The site on this dUTP diphosphatase from Alphabaculovirus poses a mixed chemical problem. It offers a strand whose backbone can accept a hydrogen-bonding partner, flanked by loops in which greasy and positively charged side chains sit close together. A binder has to cover the nonpolar surface without stranding the polar groups beside it.

The target sequence: MSSERDYEKKGTLSPLCCKIHLQRNAYMPKLITSKSAGYDLQTPVDFVIKARDSCAIDVGFRMELPLGVYAKIENHSTMTKHQIVVASDVVDNNNYKNNLRVNLFNHGKKSRHFKRGDKIAQIILKKYCIIPVIQVNALGLNCDEEKQEEETYV

The starting design, a 92-residue minibinder: MSEEEKEKLEKEQDEVFEEALKEPGLSEEELLRLIFIVMKDKDVEEVIAFLFPYEGKEGTLVNVILKNGDILPMSAKLLKEFAKKVEEELAQ

Folding the sequences together gives this model.
Amino acid sequence: MSSERDYEKKGTLSPLCCKIHLQRNAYMPKLITSKSAGYDLQTPVDFVIKARDSCAIDVGFRMELPLGVYAKIENHSTMTKHQIVVASDVVDNNNYKNNLRVNLFNHGKKSRHFKRGDKIAQIILKKYCIIPVIQVNALGLNCDEEKQEEETYV
Amino acid sequence: MSEEEKEKLEKEQDEVFEEALKEPGLSEEELLRLIFIVMKDKDVEEVIAFLFPYEGKEGTLVNVILKNGDILPMSAKLLKEFAKKVEEELAQ
Repeated sequence: MSSERDYEKKGTLSPLCCKIHLQRNAYMPKLITSKSAGYDLQTPVDFVIKARDSCAIDVGFRMELPLGVYAKIENHSTMTKHQIVVASDVVDNNNYKNNLRVNLFNHGKKSRHFKRGDKIAQIILKKYCIIPVIQVNALGLNCDEEKQEEETYV
Repeated sequence: MSEEEKEKLEKEQDEVFEEALKEPGLSEEELLRLIFIVMKDKDVEEVIAFLFPYEGKEGTLVNVILKNGDILPMSAKLLKEFAKKVEEELAQ
């Protein structure tokens, strides 16, 4: 029984374990392929997005991601074929208290109707490192940028 | 991956989700221990797991990603069985 404890300690693996707080009738994200690492997001509601307009769809769940992982909301081909795109967004440990929302922009000429269960976006889970950023050049370059920024703030 | 293969994987994940709702889930601690074991299998590339409370239940859903690109959706029961198999292989 205890012989596996050494493997657990030696395994400095970084497994991805997420908590998903799923509301009624919401859909669990589904993995499409390991190469894209994309999870399909399905709308829990019927909706319409008018031509040249935008909407936000609450997908009905929130995610708690492990430290060192974030989720990025990306386009899905089921939508982009209608010239509908998502605003790219990031979910990390600091903002998991709210449900995921997919912001959709219809750049097409037609209103589009979608039904509960339609795929509207994907999320991609990514590992990240926290790396300090150190300035290695003199402060003189910053002075030039400050003057330039004052003129371009309009 | 063909469209037919994608549809099969989607159906498998739906089926595993339904099975996950019928059984007790794993605590986060138990889940991480099992994932640690499974990751020692030579064919396993990555494991992605979700713990989810759903309609008064707690569930566990896992995708085991193999180095060849295959994705094996698993419930808590299937994950335990897989981990046991890996442990037996390592004991040899």

The binder's first strand pairs with the target's strand from Leu16 to Ile20. Its first helix lies along the target's Lys30 to Ile32, its second approaches the target's Leu13 and Cys17, and its other strands meet the target's loop from Leu31 to Ser34. All structures here are computed, and every verdict on binding is a prediction drawn from the modeled interface. Each mutant is made from the running best, initially the starting design, and compared with it.

The first mutant changes Lys85 to Glu, and its interaction is predicted to keep the strength of the running best. This position, in the binder's third helix, makes no lasting contact with the target as either residue, which probably explains why reversing its charge matters so little. The mutation is set aside.

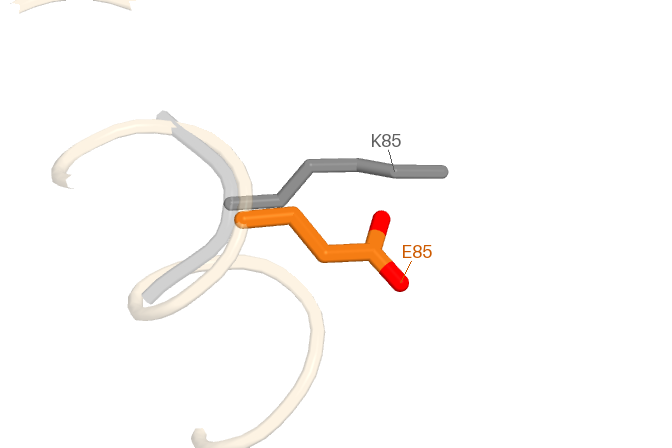
Lys85 to Glu, with the old side chain gray and the new one orange; target residues, blue in these close-ups, are too distant to be drawn here. These views use one predicted model apiece and draw its polar contacts as dashes; some don't hold up in repeat predictions, and the text doesn't count them.

From what the model says, Glu46 to Leu likely enhances binding. The glutamate, in the binder's first strand, only grazes the target's Leu16, whereas leucine rests against the target's Leu13. Next door, the binder's Val47 gains a backbone hydrogen bond with the target's Leu16. A neutral side chain may settle more easily than a carboxylate beside these leucines. This mutant becomes the running best.

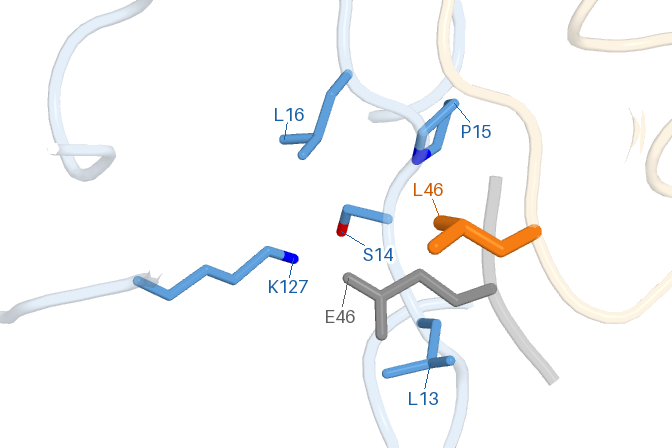
Glu46 to Leu, with the target's Leu13 to Leu16 and Lys127.

When Gln13 to His is introduced, predicted binding is greatly weakened. The glutamine, in the first helix, lies against the target's Lys30 and hydrogen-bonds to the backbone of its Leu31. Histidine touches the target's Lys30 and Ile32 but makes no such bond, and the binder's Glu10 and Asp14 stop nestling against Lys30. The missing bond may be part of the cost in this setting. Gln13 stays.

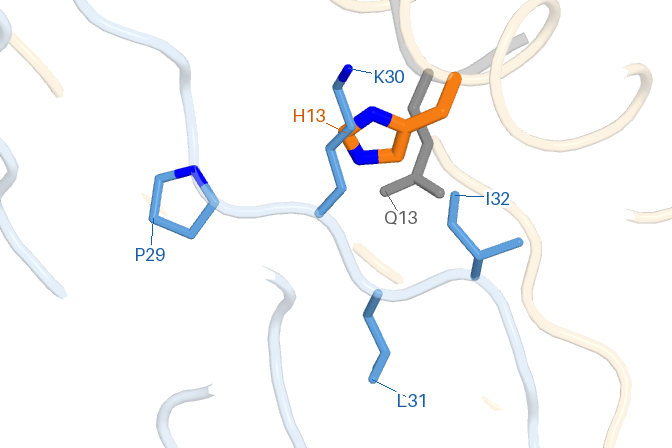
Gln13 to His, with the target's Pro29 to Ile32.

The next mutant combines Glu10 to Lys, Leu31 to His, Leu46 to Pro and Pro53 to Ser. Its interaction is predicted to lose much strength, and the model cannot place it reliably. In the running best, Glu10 forms a salt bridge with the target's Lys119, Leu31 brushes the target's Cys17, Leu46 covers its Leu13, and Pro53 meets its Lys19 and His21. Lysine could repel Lys119 and proline could distort the pairing strand, but the blame cannot be assigned. All four are dropped.

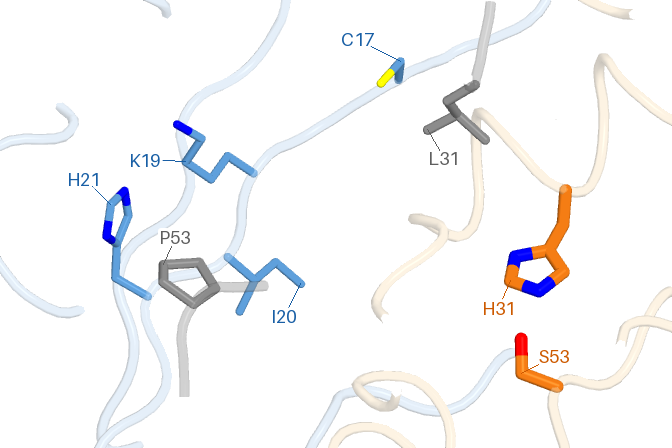
Pro53 to Ser and Leu31 to His, laid onto the earlier design's pose, with the target's Cys17 and Lys19 to His21.

The model suggests that Pro53 to Glu strengthens binding. Proline, in the first strand, leans on the target's Lys19 and His21, but it has no amide hydrogen to donate. Glutamate has one, and its backbone bonds with the target's Ile20 and Leu22, while the binder's Tyr54 gains contact with the target's Gln23 and Arg24. The likely benefit is a longer run of strand pairing. This is the new running best.

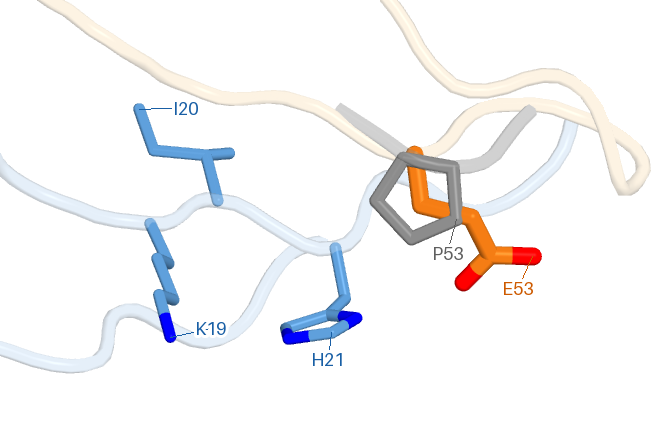
Pro53 to Glu, with the target's Lys19, Ile20 and His21.

When Leu9 to His, Glu28 to Leu, Ala49 to Val and Glu55 to Ile are introduced together, predicted binding falls sharply, and no dependable complex emerges. The mutations remove the binder's salt bridges from Glu28 to the target's Lys19 and from Glu55 to its Arg24. They also put a polar ring where Leu9 touched the target's Ile32, and add bulk where Ala49 paired with the target's Leu16 and Cys18. Any of these could contribute, and none is kept.

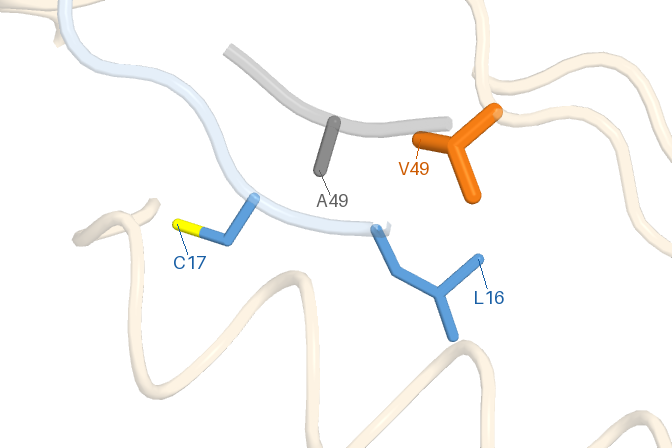
Ala49 to Val, laid onto the earlier design's pose, with the target's Leu16 and Cys17.

The Val47 to Leu mutant is expected to hold about the strength of the running best. Valine, in the first strand, has only marginal contact with the target's Leu16, and leucine finds no steady partner. The extra carbon apparently has nothing to cover, and Val47 remains.

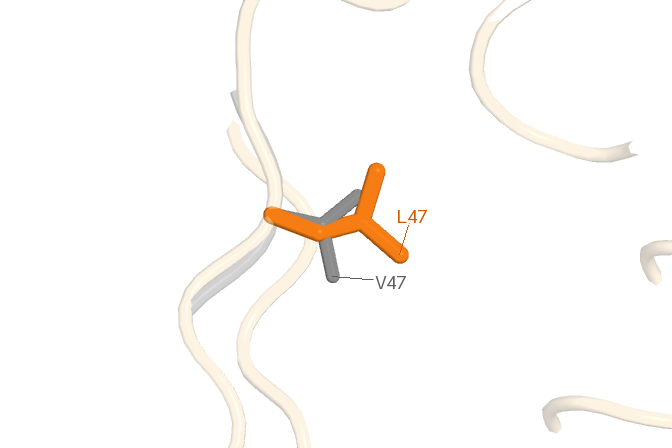
Val47 to Leu, with no target residue near enough to be drawn.

According to the model, Glu53 to Leu likely has no real effect on binding. Leucine makes the same backbone hydrogen bonds with the target's Ile20 and Leu22, although the binder's first helix loses contact with the target's Ile32. That such unlike side chains serve equally suggests the earlier gain came from replacing proline, with little owed to glutamate's charge. Glu53 is retained.

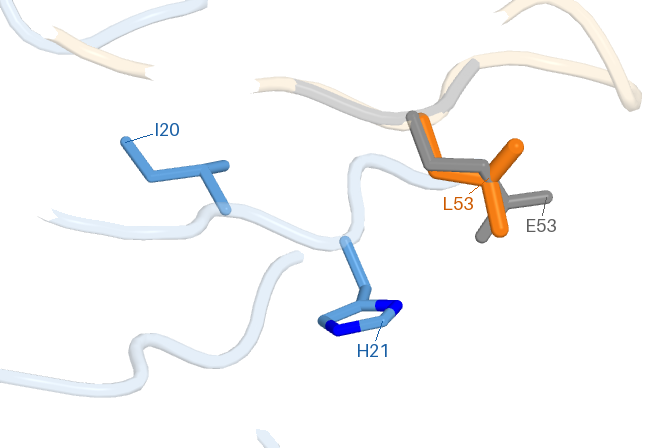
Glu53 to Leu, with the target's Ile20 and His21.

With Leu9 to Ile and Ile71 to Arg introduced, predicted binding is weakened. Position 9 touches the target's Ile32 either way. Ile71, in the third strand, spans the target's loop from Leu31 to Ser34, whereas arginine meets only Leu31 and hydrogen-bonds to its backbone. The binder's Ile65 also loses contact with that leucine. A long cation may sit poorly on this lysine-flanked loop, but the two mutations are not tested apart. Both are discarded.

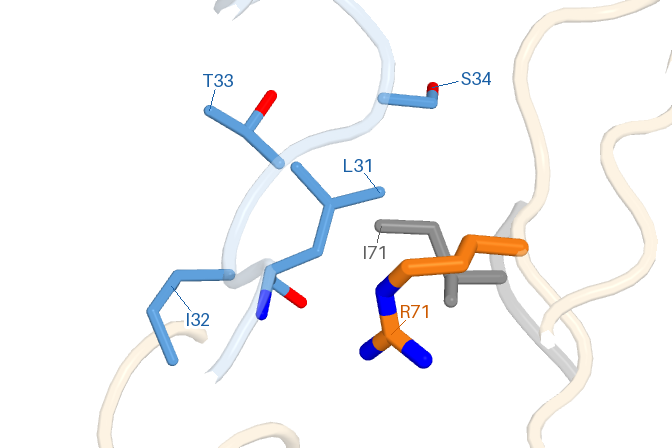
Ile71 to Arg, with the target's Leu31 to Ser34.

The mutant carrying Gln13 to His and Ala49 to Gly is predicted to gain strength over the running best. This time histidine preserves the hydrogen bond to the backbone of the target's Leu31 and touches both Lys30 and Leu31. Glycine keeps alanine's backbone pairing with the target's Leu16 and Cys18, and the binder's Leu32 reaches the target's Cys17. Removing a methyl group may let the binder seat differently. However, Gly49 is never tested alone, and Glu53 has also arrived since histidine was first tried. Both mutations are carried forward.

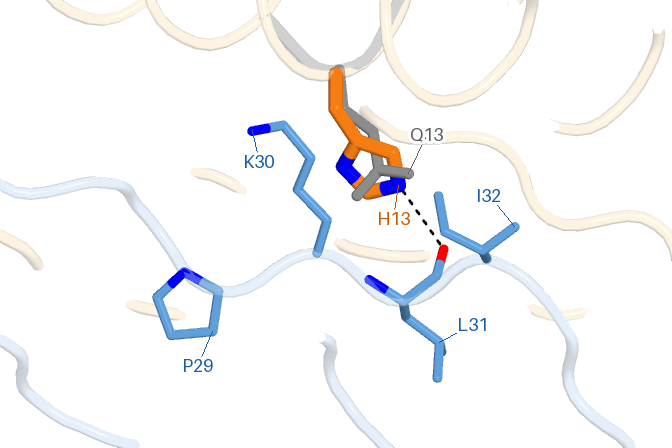
Gln13 to His, with the target's Pro29, Lys30, Leu31 and Ile32.

From what the model says, combining Glu10 to Ala, Ile35 to Leu, Val47 to Ile and Phe52 to Asp likely diminishes binding severely, leaving the binder's position uncertain. The changes at Ile35, beside the target's Pro15, and at Val47, near its Leu16, are conservative. The stronger suspects are the loss of Glu10's salt bridge to the target's Lys119 and the carboxylate placed where Phe52 covered the target's Ile20 and Leu22. The running best stands.

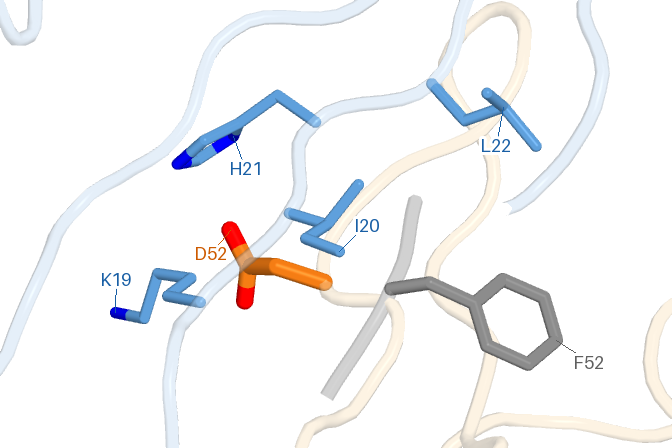
Phe52 to Asp, with the target's Lys19 to Leu22.

When Asn63 to Asp is introduced, predicted binding is left essentially unchanged. Asparagine, in the second strand, lies against the target's Leu31, and aspartate only skims the target's Leu31 and Tyr39. The two are similar in shape, and the charge seems tolerated at so light a contact. Asn63 stays.

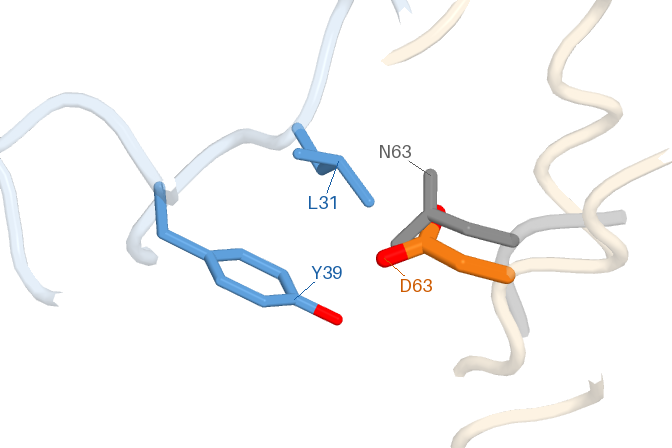
Asn63 to Asp, with the target's Leu31 and Tyr39.

The mutant with Ile35 to Ala, Leu46 to Gln, Asn68 to Ser and Ile71 to Ser is predicted to make a stronger interaction. Ala35 still touches the target's Pro15, now joined by the binder's Phe36. Leu46 had drifted out of contact, and glutamine regains the target's Leu13 while hydrogen-bonding to the backbone of its Ser14. In a binder loop, the backbone of Ser68 bonds to the target's Lys35, where asparagine had no steady partner.

Ser71 trades isoleucine's broad coverage for contact with the target's Leu31 and a hydrogen bond to its backbone. Arginine made the same trade in a mutant that fared worse, so these contacts alone do not explain the result. The new hydrogen bonds plausibly help together, and all four mutations enter the running best.

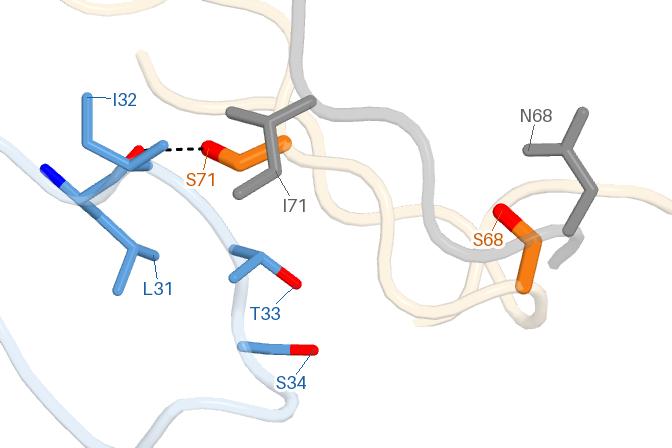
Ile71 to Ser and Asn68 to Ser, with the target's Leu31 to Ser34.

The model indicates that Phe52 to Tyr likely makes little difference to binding. Phenylalanine, in the first strand, now only brushes the target's Ile20 and Leu22, while tyrosine settles against both and against Met28. Elsewhere, the binder's Ile48 leaves the target's Leu16 and its Leu61 leaves Met28, so gains and losses may cancel. Phe52 is kept.

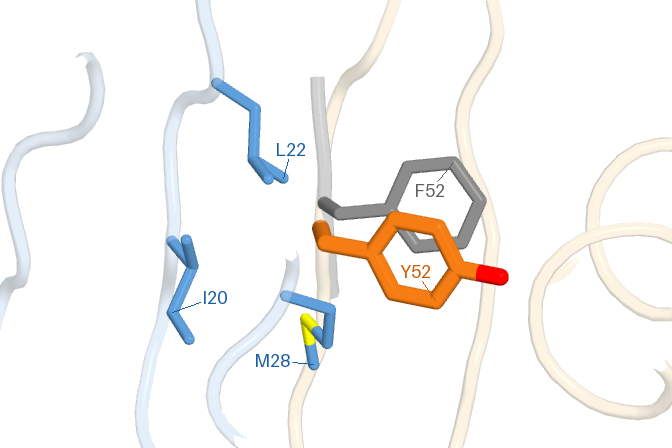
Phe52 to Tyr, with the target's Ile20, Leu22 and Met28.

When Phe50 to Asp and Asn63 to Tyr are introduced, predicted binding is far weaker, and the model finds no convincing arrangement. Phe50 had filled a largely nonpolar patch formed by the target's Cys18, Ile20, Met28 and Tyr39, where burying a charge should be costly. Tyrosine at 63 might also crowd the target's Leu31, so aspartate cannot take all the blame. Neither is adopted.

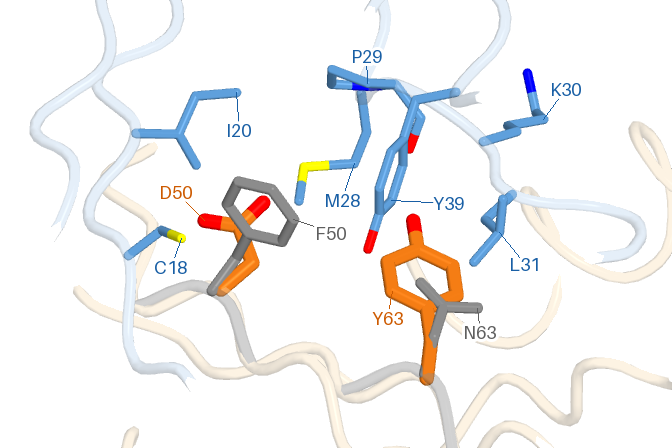
Phe50 to Asp and Asn63 to Tyr, laid onto the earlier design's pose, with target residues including Cys18, Ile20, Met28, Leu31 and Tyr39.

The mutant combining Val47 to Trp, Tyr54 to Ile, Leu61 to Gly and Ser68 to Asp is predicted to lose a great deal of strength. Trp47 touches the target's Pro15 but lacks valine's backbone bond with Leu16. Ile54 keeps the target's Leu22 and loses Gln23, Gly61 gives up the target's Met28, and Asp68 forfeits the hydrogen bond to the target's Lys35. The losses probably add up, and the mutant is dropped.

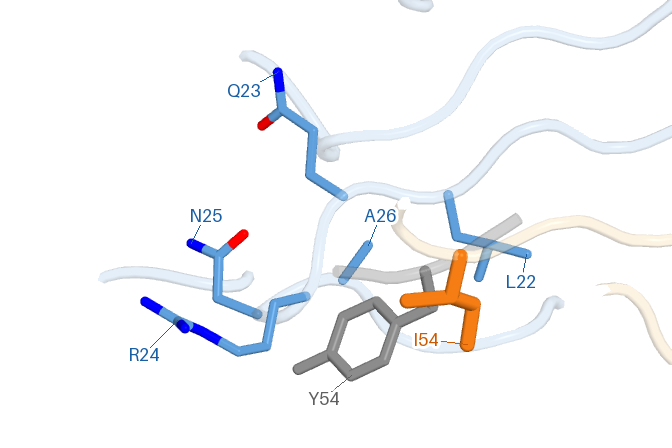
Tyr54 to Ile, with the target's Leu22 to Ala26.

From what the model says, Leu32 to Phe likely leaves binding as it is. Both side chains reach from the binder's second helix to the target's Pro15 and Cys17, so the larger ring appears to fit without adding anything. Leu32 stays.

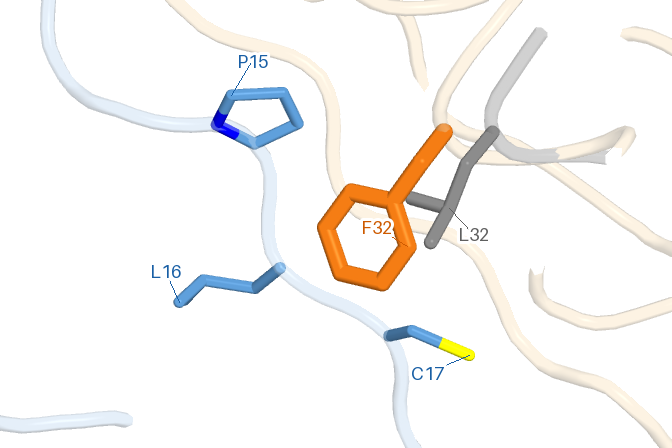
Leu32 to Phe, with the target's Pro15, Leu16 and Cys17.

The best design overall therefore differs from the start by His13, Ala35, Gln46, Gly49, Glu53, Ser68 and Ser71. It is predicted to bind far better than the starting design, with a confidently modeled interface.

Its sequence: MSEEEKEKLEKEHDEVFEEALKEPGLSEEELLRLAFIVMKDKDVEQVIGFLFEYEGKEGTLVNVILKSGDSLPMSAKLLKEFAKKVEEELAQ

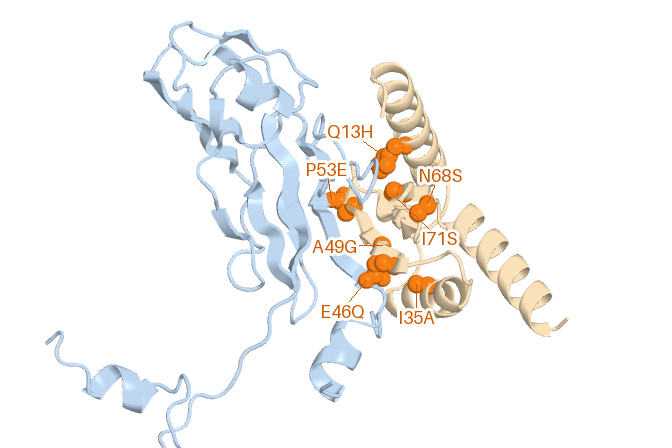
The whole final complex, with the target pale blue, the binder pale orange and the side chains that differ from the start as orange spheres.

For this target, the predictions favor a binder strand that pairs continuously from the target's Leu16 to Leu22, through binder positions 47, 49, 51 and 53. Position 53 needs a backbone amide hydrogen, which glutamate and leucine supply equally well. The favored designs have a small residue at 49 and a neutral one at 46 that can reach the target's Leu13.

Around that strand, they keep phenylalanine at 50 in the patch bounded by the target's Cys18, Ile20, Met28 and Tyr39, aromatic rings at 52 and 54, leucine at 61, and nonpolar second-helix residues over the target's Pro15 and Cys17. At the rim, the binder's acidic Glu10, Asp14 and Glu55 meet the target's Lys119, Lys30 and Arg24. Serines at 68 and 71 suit the target's loop from Leu31 to Lys35, though their benefit is seen only within a group, and histidine at 13 depends on its surroundings.

The predictions argue against proline in the pairing strand. More tentatively, since the evidence comes from combined mutations, they argue against carboxylates at 50 or 52, arginine at 71, and removing the rim's salt bridges to Lys119 and Arg24.